# Designing a minibinder against a LysR substrate-binding domain

The binder covered two strands of the target, a neighboring acidic patch and a hydrophobic face on the C-terminal helix. The target was a LysR substrate-binding domain-containing protein from Pseudomonadota, and the binder was 67 residues long. All structures, and the effects of all sequence changes, came from computation rather than measurement.

Target sequence: MHPDVPLEVIGTDTVLDLQAGEGDVAIRYATSRAVPTEGIVDDLLRDTFWPVYNPRLLSTGRLKRPVDLAEHVLIHSYWSPIDREPPTWPRWLAAAQRRWREVPEFKGMQHLSFREELHAIEAVIAGQGIGIFSDALVAPELAAGTLVKAFKLSLPGYGFYVIRRPGHPREMTIRAFSEWLRSAT

Starting design: DDDDDKLRVAIQLDDDDDDDDDGRRNQRLARMAAPVFLEPIAEFFGVDIESERFLDEDGVYFVVRRR

Here is the predicted structure of the unmutated complex.
């Protein structure tokens, strides 16, 4: 049963006080240091980070094995020093050494860094190099094939959680909503 | 008071301590939300949700329409 209730959807980086009624239910993407501890917290899903590129990049070089990365520009995003395990190229290359015999050295490669993640994504979409991004963040491009994943090696991502309060007047609707979201992922 | 009947779903990312450009952060929120949550939200509530509207210092509001 779906309630005939007016709906408002807001994206915000401000933590809303659900106990004070500032919001009724939250979906929160939490980085490694911030697991939600308030209210009722339902696990929803976790993303993973993948090297992705525009297929046109292959007109300038191969990309079948990690050693081929040396022929391309690595795209980087800024990560806060507080994030202890960010999904960076050095981490990806270290993980790759466990699967492949030849992995290029980070220092000898070409790099292009962006302070803003959205600018890094746009550079990758434009075919300027290969970057590591959340599969949730680039899902439309992956579905359309305008970006593709490189290699069968990903890095762990972060969690999505539903946060709600006990005793909410619409608790049954909100719980059913949370269960629906979990089944749809 | 007349908004007490609405159900408010908030989609939140962790804060970025070094970057408080609300316009760029709001675009990331919209981009993250659409591929993962807006369609399931729309299906559960029986509505259409456009990917974004605007946008002030408080966040990005998504346009909700009845089917």
């Amino acid at each position: 049963m779906h309630p005939d209730v007016p709906l408002e959807v807001i994206g915000t980086d401000t933590v809303l006080d659900l106990q004070a009624g500032e919001g009724d239910v939250a979906i929160r993407y939490a980085t490694s240091r911030a697991v939600p501890t308030e209210g009722i917290v339902d696990d929803l899903l976790r993303d993973t980070f993948w090297p992705v590129y525009n297929p046109r990049l292959l007109s300038t070089g191969r990309l079948k094995r990690p050693v081929d990365l040396a022929e391309h520009v690595l795209i980087h995003s800024y990560w806060s020093p507080i994030d202890r395990e960010p999904p960076t190229w050095p981490r990806w290359l270290a993980a790759a050494q466990r699967r492949w015999r030849e992995v290029p050295e980070f220092k000898g490669m070409q790099h292009l860094s962006f302070r803003e993640e959205l600018h890094a994504i746009e550079a990758v979409i434009a075919g300027q190099g290969i970057g590591i991004f959340s599969d949730a963040l680039v899902a439309p491009e992956l579905a359309a094939g305008t970006l593709v994943k490189a290699f069968k090696l990903s890095l762990p991502g972060y969690g999505f959680y539903v946060i709600r309060r006990p005793g909410h007047p619409r608790e049954m609707t909100i719980r059913a909503f949370s269960e629906w979201l979990r089944s749809a992922t | 008071d007349d908004d007490d009947d609405k159900l408010r779903v908030a989609i939140q990312l962790d804060d970025d301590d070094d970057d408080d450009d609300d316009g760029r952060r709001n675009q990331r929120l919209a981009r993250m939300a659409a591929p993962v949550f807006l369609e399931p939200i729309a299906e559960f509530f029986g509505v259409d949700i456009e990917s974004e509207r605007f946008l002030d210092e408080d966040g990005v509001y998504f346009v909700v329409r009845r089917r």

The binder's first strand ran between target segments P6–T12 and V25–Y29, pairing with both through its backbone. Its helix stretched from target E116 and E117, past L137, to F177 and W180. Each mutant was built on the working design, the best so far, and compared with it.

## 1. R8L/M32R/P35T

R8L/M32R/P35T left predicted affinity about level and was not kept. On the first strand, L8 gave up arginine's salt bridge to target E8 but preserved the backbone pairing. In the helix, R32 traded packing on target L137 and F160 for a salt bridge to E117 and a hydrogen bond to Y29, while T35 lost touch with target P140. Gains and losses may have cancelled.

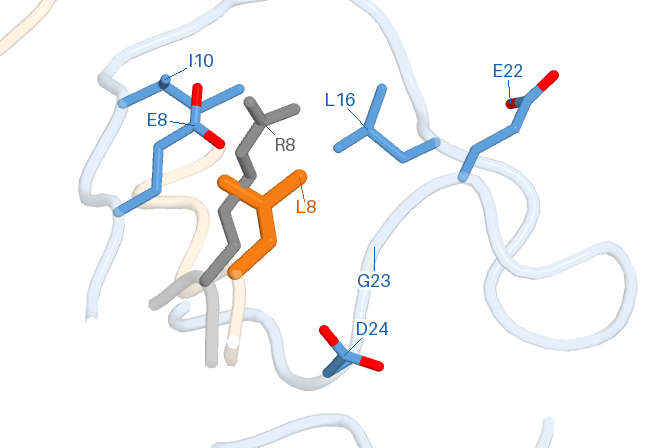
R8L near target E8, I10, G23 and D24, with the old side chain gray, the new one orange and target residues blue. Throughout, dashed lines are the polar contacts of just the one model drawn; a bond that most other predictions lack is treated as absent in the text.

## 2. R24M/F44M

With R24M/F44M, predicted affinity fell sharply. The mutant had no reliable placement, so only the old contacts offered clues. In the helix, R24 had formed a salt bridge with target E116, and F44 had rested against target H2, P3, A176, F177 and W180. Methionine supplies neither a charge nor a flat ring, and either loss could have mattered.

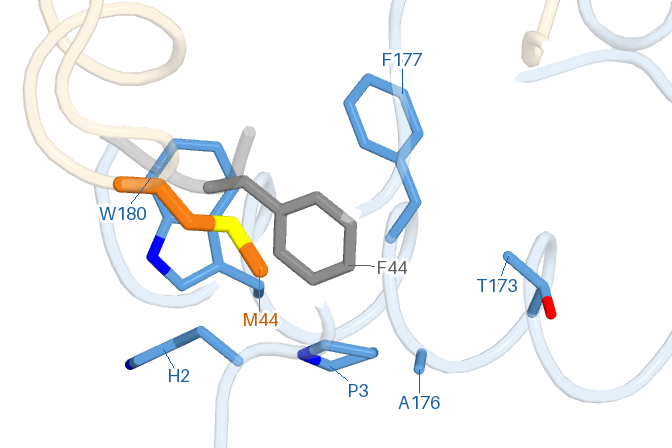
F44M beside target H2, P3, A176, F177 and W180.

## 3. F44N/Y61L

F44N/Y61L came out far behind in the prediction, and its position on the target was uncertain. Small, polar asparagine was probably a poor match for the hydrophobic site around target F177 and W180. However, Y61 on the third strand had packed against target I10, so its replacement could also have contributed.

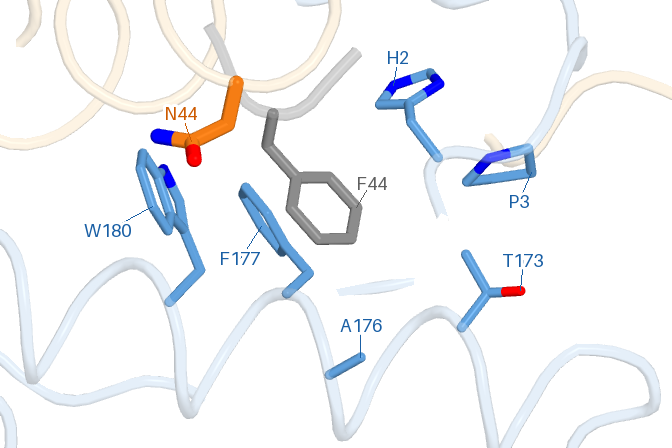
F44N near target A176, F177 and W180, with the mutant overlaid on the earlier design's pose.

## 4. D19E/E43I

D19E/E43I performed about as well in silico as the working design, which stayed in place. Loop residue 19 made no lasting contact in either form. At helix position 43, isoleucine lay against target W180 as glutamate had, and added a backbone hydrogen bond to target H2. This contact appeared to accept either a charged or a hydrophobic side chain.

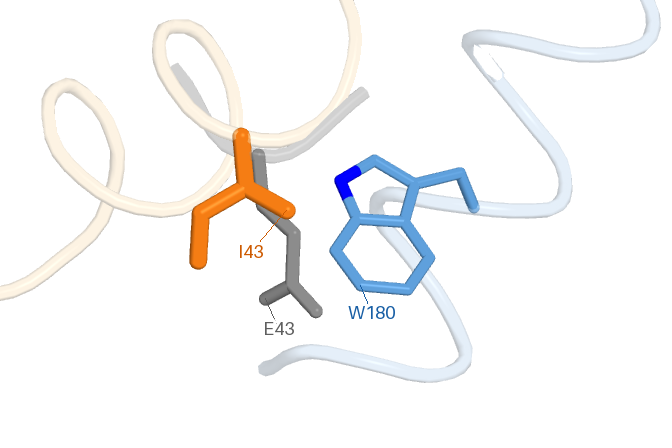
E43I next to target W180.

## 5. A10Y/L38W/F44V

By the model, A10Y/L38W/F44V was much less likely to bind, and no dependable complex emerged. A10 had sat within the paired strand against target A26, where tyrosine might not fit. Tryptophan added bulk at helix position 38, which had only grazed target V9, and valine removed the ring at 44. These effects could not be separated.

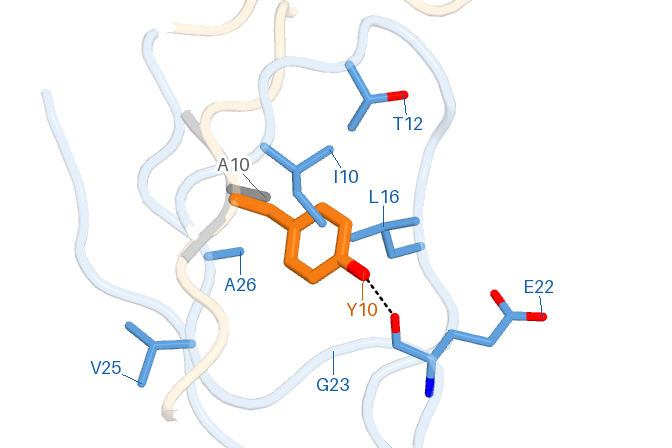
A10Y among target I10, L16, V25 and A26.

## 6. L13E/N26Y

L13E/N26Y made no clear difference to predicted affinity and was set aside. On the first strand, L13 had packed against target Y29, which glutamate merely brushed. In the helix, N26 had scarcely reached target G11, and tyrosine found no stable partner. Neither original side chain seemed essential.

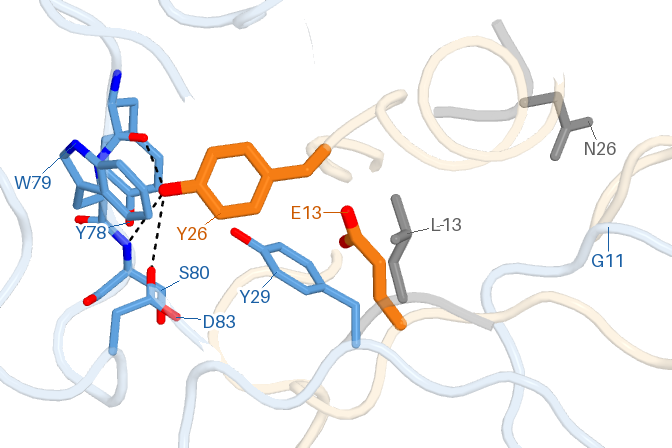
L13E and N26Y with target G11, Y29, Y78 and W79.

## 7. L7A/L38F

The L7A/L38F mutant underperformed badly in silico and could not be placed with confidence. Binder L7 had packed against target D24 and I174 at the start of the paired strand, and alanine probably left a gap there. Yet this was also the second aromatic at position 38 to accompany a large drop, so crowding by the helix was equally plausible.

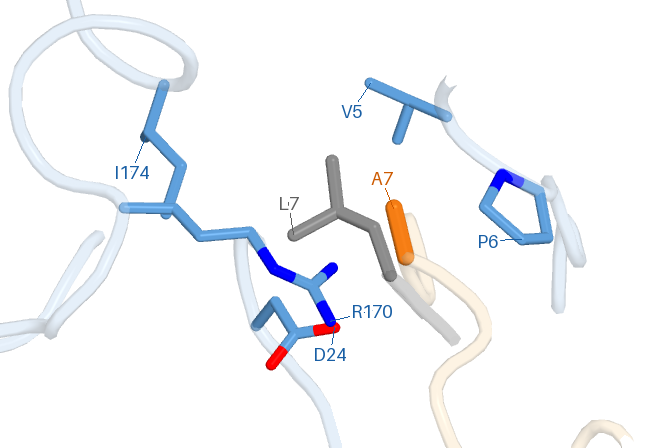
L7A near target V5, P6, D24, R170 and I174.

## 8. R8L/D14V

Predicted affinity rose with R8L/D14V, which became the working design. L8 again packed on target E8, I10 and G23 without the salt bridge. At the strand's far end, V14 gave up aspartate's contacts with target A30 and T31, packed on V15 and R28, and stayed paired with Y29. Valine suits a strand, which may have helped. R8L had already appeared in a neutral mutant, hinting at D14V as the cause, but neither was tested alone.

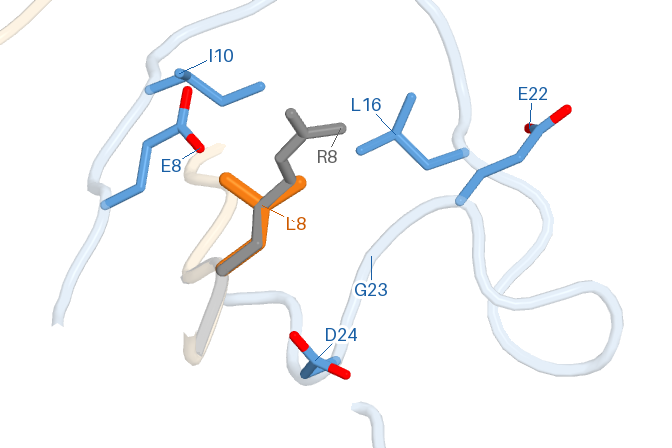
R8L with target E8, I10, E22, G23 and D24.

## 9. I41Y/F45L/R66F

I41Y/F45L/R66F lowered predicted affinity steeply. In the helix, Y41 kept isoleucine's contact with target F177 and also reached V5, L7 and W180, but L45 lost phenylalanine's packing on target V5, L7 and F177. Near the binder's C-terminus, F66 met target V9, whereas arginine had only skimmed P3. Binder V9 and F37 also lost contacts, suggesting that the new rings disturbed a well-fitted hydrophobic cluster.

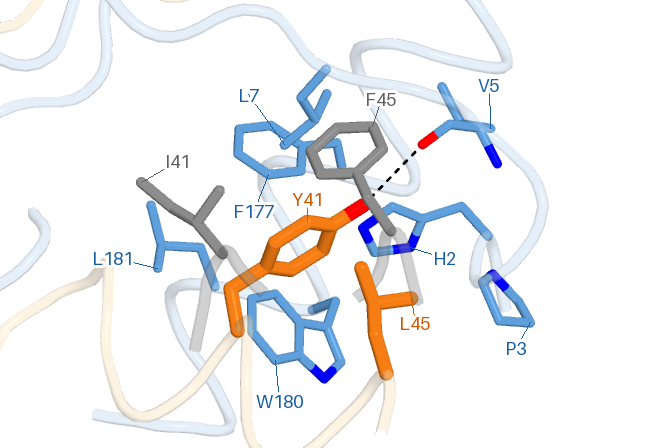
I41Y and F45L against target V5, L7, F177 and W180.

## 10. L8N/R31V/F44T

L8N/R31V/F44T finished far behind in the prediction, with no trustworthy binding arrangement. Asparagine is less suited to a strand than leucine, and valine could not reproduce the salt bridge from helix residue R31 to target E141. Threonine removed the ring beside target F177 and W180. Every F44 replacement had now accompanied a large drop, although always alongside other mutations.

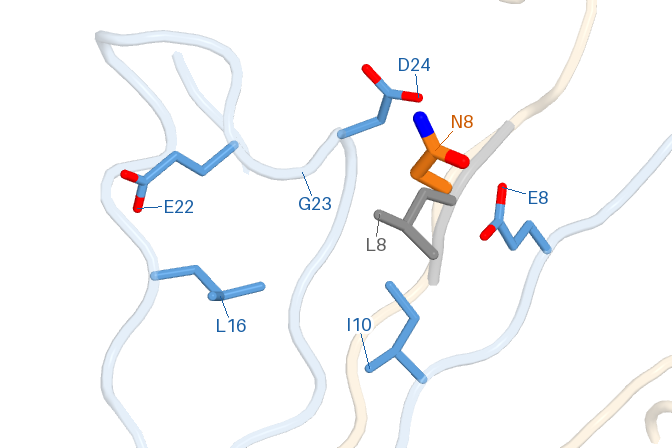
L8N beside target E8, I10, G23 and D24.

## 11. Q12E/P35N

Q12E/P35N outperformed the working design in silico and replaced it. On the first strand, E12 turned glutamine's hydrogen bond with target R28 into a salt bridge and bonded to the backbone of target L16. In the helix, proline had packed on target A139, whereas N35 hydrogen-bonded to the backbone of target A136 and L137 and touched P140. Both gave polar groups suitable partners, so either could explain the gain.

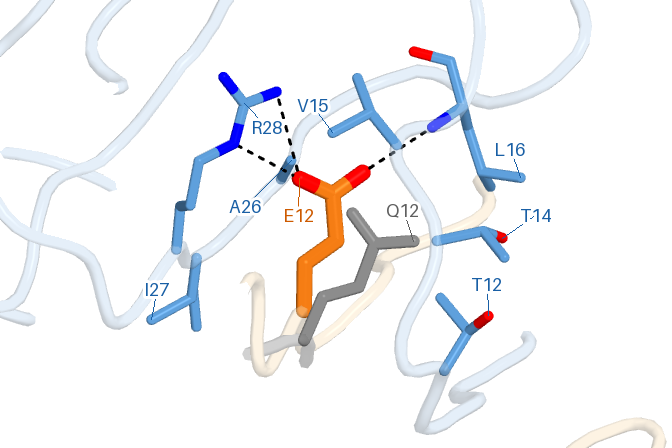
Q12E with target T14, L16, A26 and R28.

## 12. R25H/M32D

Two helix mutations, R25H/M32D, made binding less likely by the model and were dropped. R25 had only brushed target D13, and histidine made no persistent contact. D32 lost methionine's packing on target Y29 and L137, and binder R28 lost its salt bridge to target E117. Since arginine had been tolerated at 32, aspartate's short reach or its negative charge near E117 was a likelier problem than the loss of methionine itself.

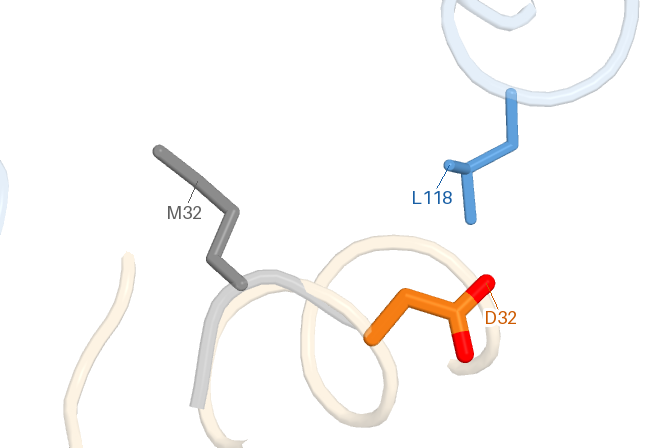
M32D near target L118, with the old binder overlaid on the new pose.

## 13. D17N/N26L/Q27R

D17N/N26L/Q27R came out ahead in the prediction and was carried forward. In the helix, L26 packed on target T12 and D13, where asparagine had made no lasting contact. R27 replaced glutamine's packing on target L118 with a salt bridge to E116. Loop residue N17 touched the target only lightly but removed a negative charge near target D83. Together they plausibly complemented this acidic region better.

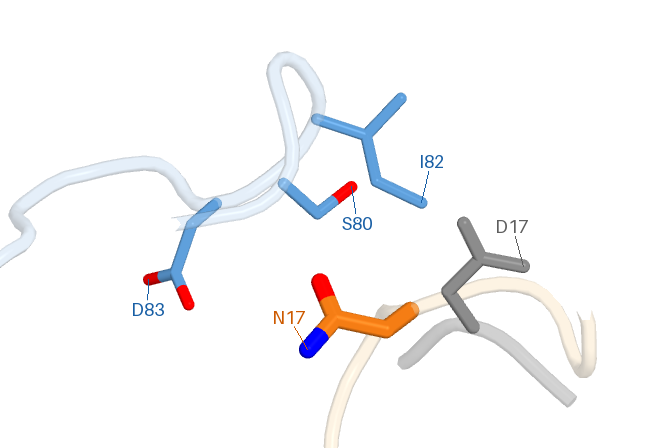
D17N near target S80, I82 and D83.

## 14. K6F/E12K

Under K6F/E12K, predicted affinity fell a long way. Just before the first strand, F6 still packed on target P6 but lost lysine's salt bridge to E8. K12 kept the backbone pairing while putting a positive charge against target R28, in place of a salt bridge. Repulsion there was a reasonable inference, though the two mutations were not tested separately.

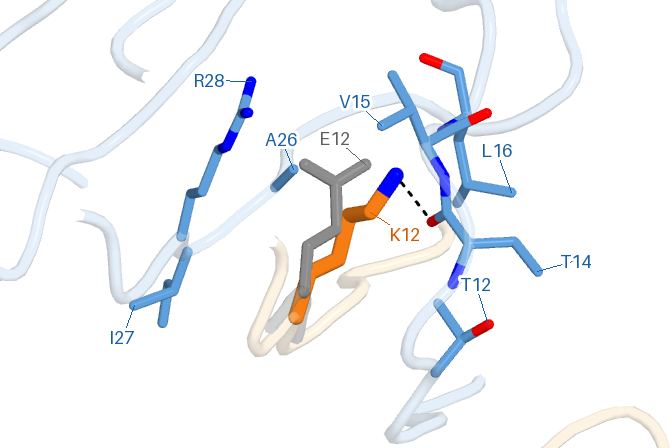
E12K with target T12, T14, V15 and R28.

## 15. L7F/L13Y/D22H

L7F/L13Y/D22H raised predicted affinity and was adopted. On the first strand, F7 kept leucine's packing on target D24, R170 and I174 and exchanged V5 for V25. Y13 extended from target Y29 to D13 and Y158. In the helix, H22 hydrogen-bonded to target D13, which aspartate had not engaged. Broader packing and one less acid near target D13 may both have helped.

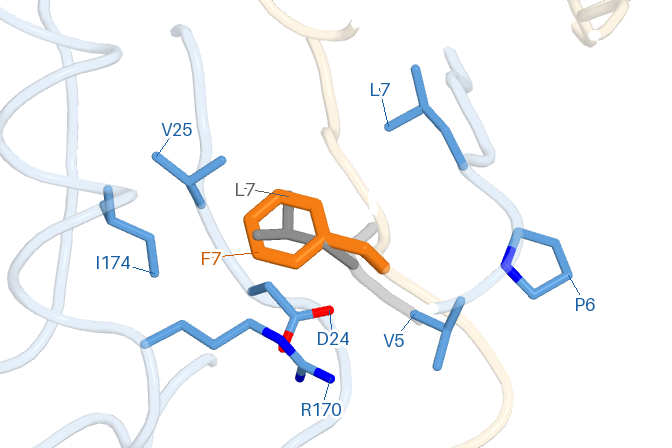
L7F among target V5, D24, V25, R170 and I174.

## What the predictions favored

The best design came from mutant 15. It combined R8L/D14V, Q12E/P35N, D17N/N26L/Q27R and L7F/L13Y/D22H, and came out far ahead of the start, with a confidently predicted interface.

Final design: DDDDDKFLVAIEYVDDNDDDDHGRRLRRLARMAANVFLEPIAEFFGVDIESERFLDEDGVYFVVRRR

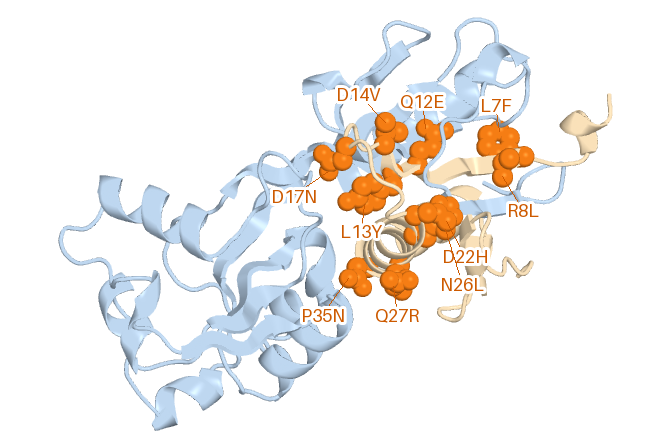
The final complex, with the target pale blue, the binder pale orange and side chains that differ from the start shown as orange spheres.

Because mutations came in groups, each preference remained an inference. The predictions favored backbone pairing along binder residues 7–14, with a large hydrophobic residue at 7, leucine at 8, alanine at 10, glutamate at 12 facing target R28, tyrosine at 13 and valine at 14. On the third strand, binder V60–F62 covered target V9–G11.

In the helix, they favored arginines at 27, 28 and 31 opposite target E116, E117 and E141, histidine at 22 and leucine at 26 by target D13, and asparagine at 35 against the target backbone. Binder M32 and F37 packed around target F160, while I41, F44 and F45 covered target F177, with F44 the most consistently implicated.

The changes to avoid, on this evidence, were losing the ring at 44 or 45, shrinking residue 7, adding aromatic bulk at 10, 38 or 41, and placing lysine at 12 or aspartate at 32.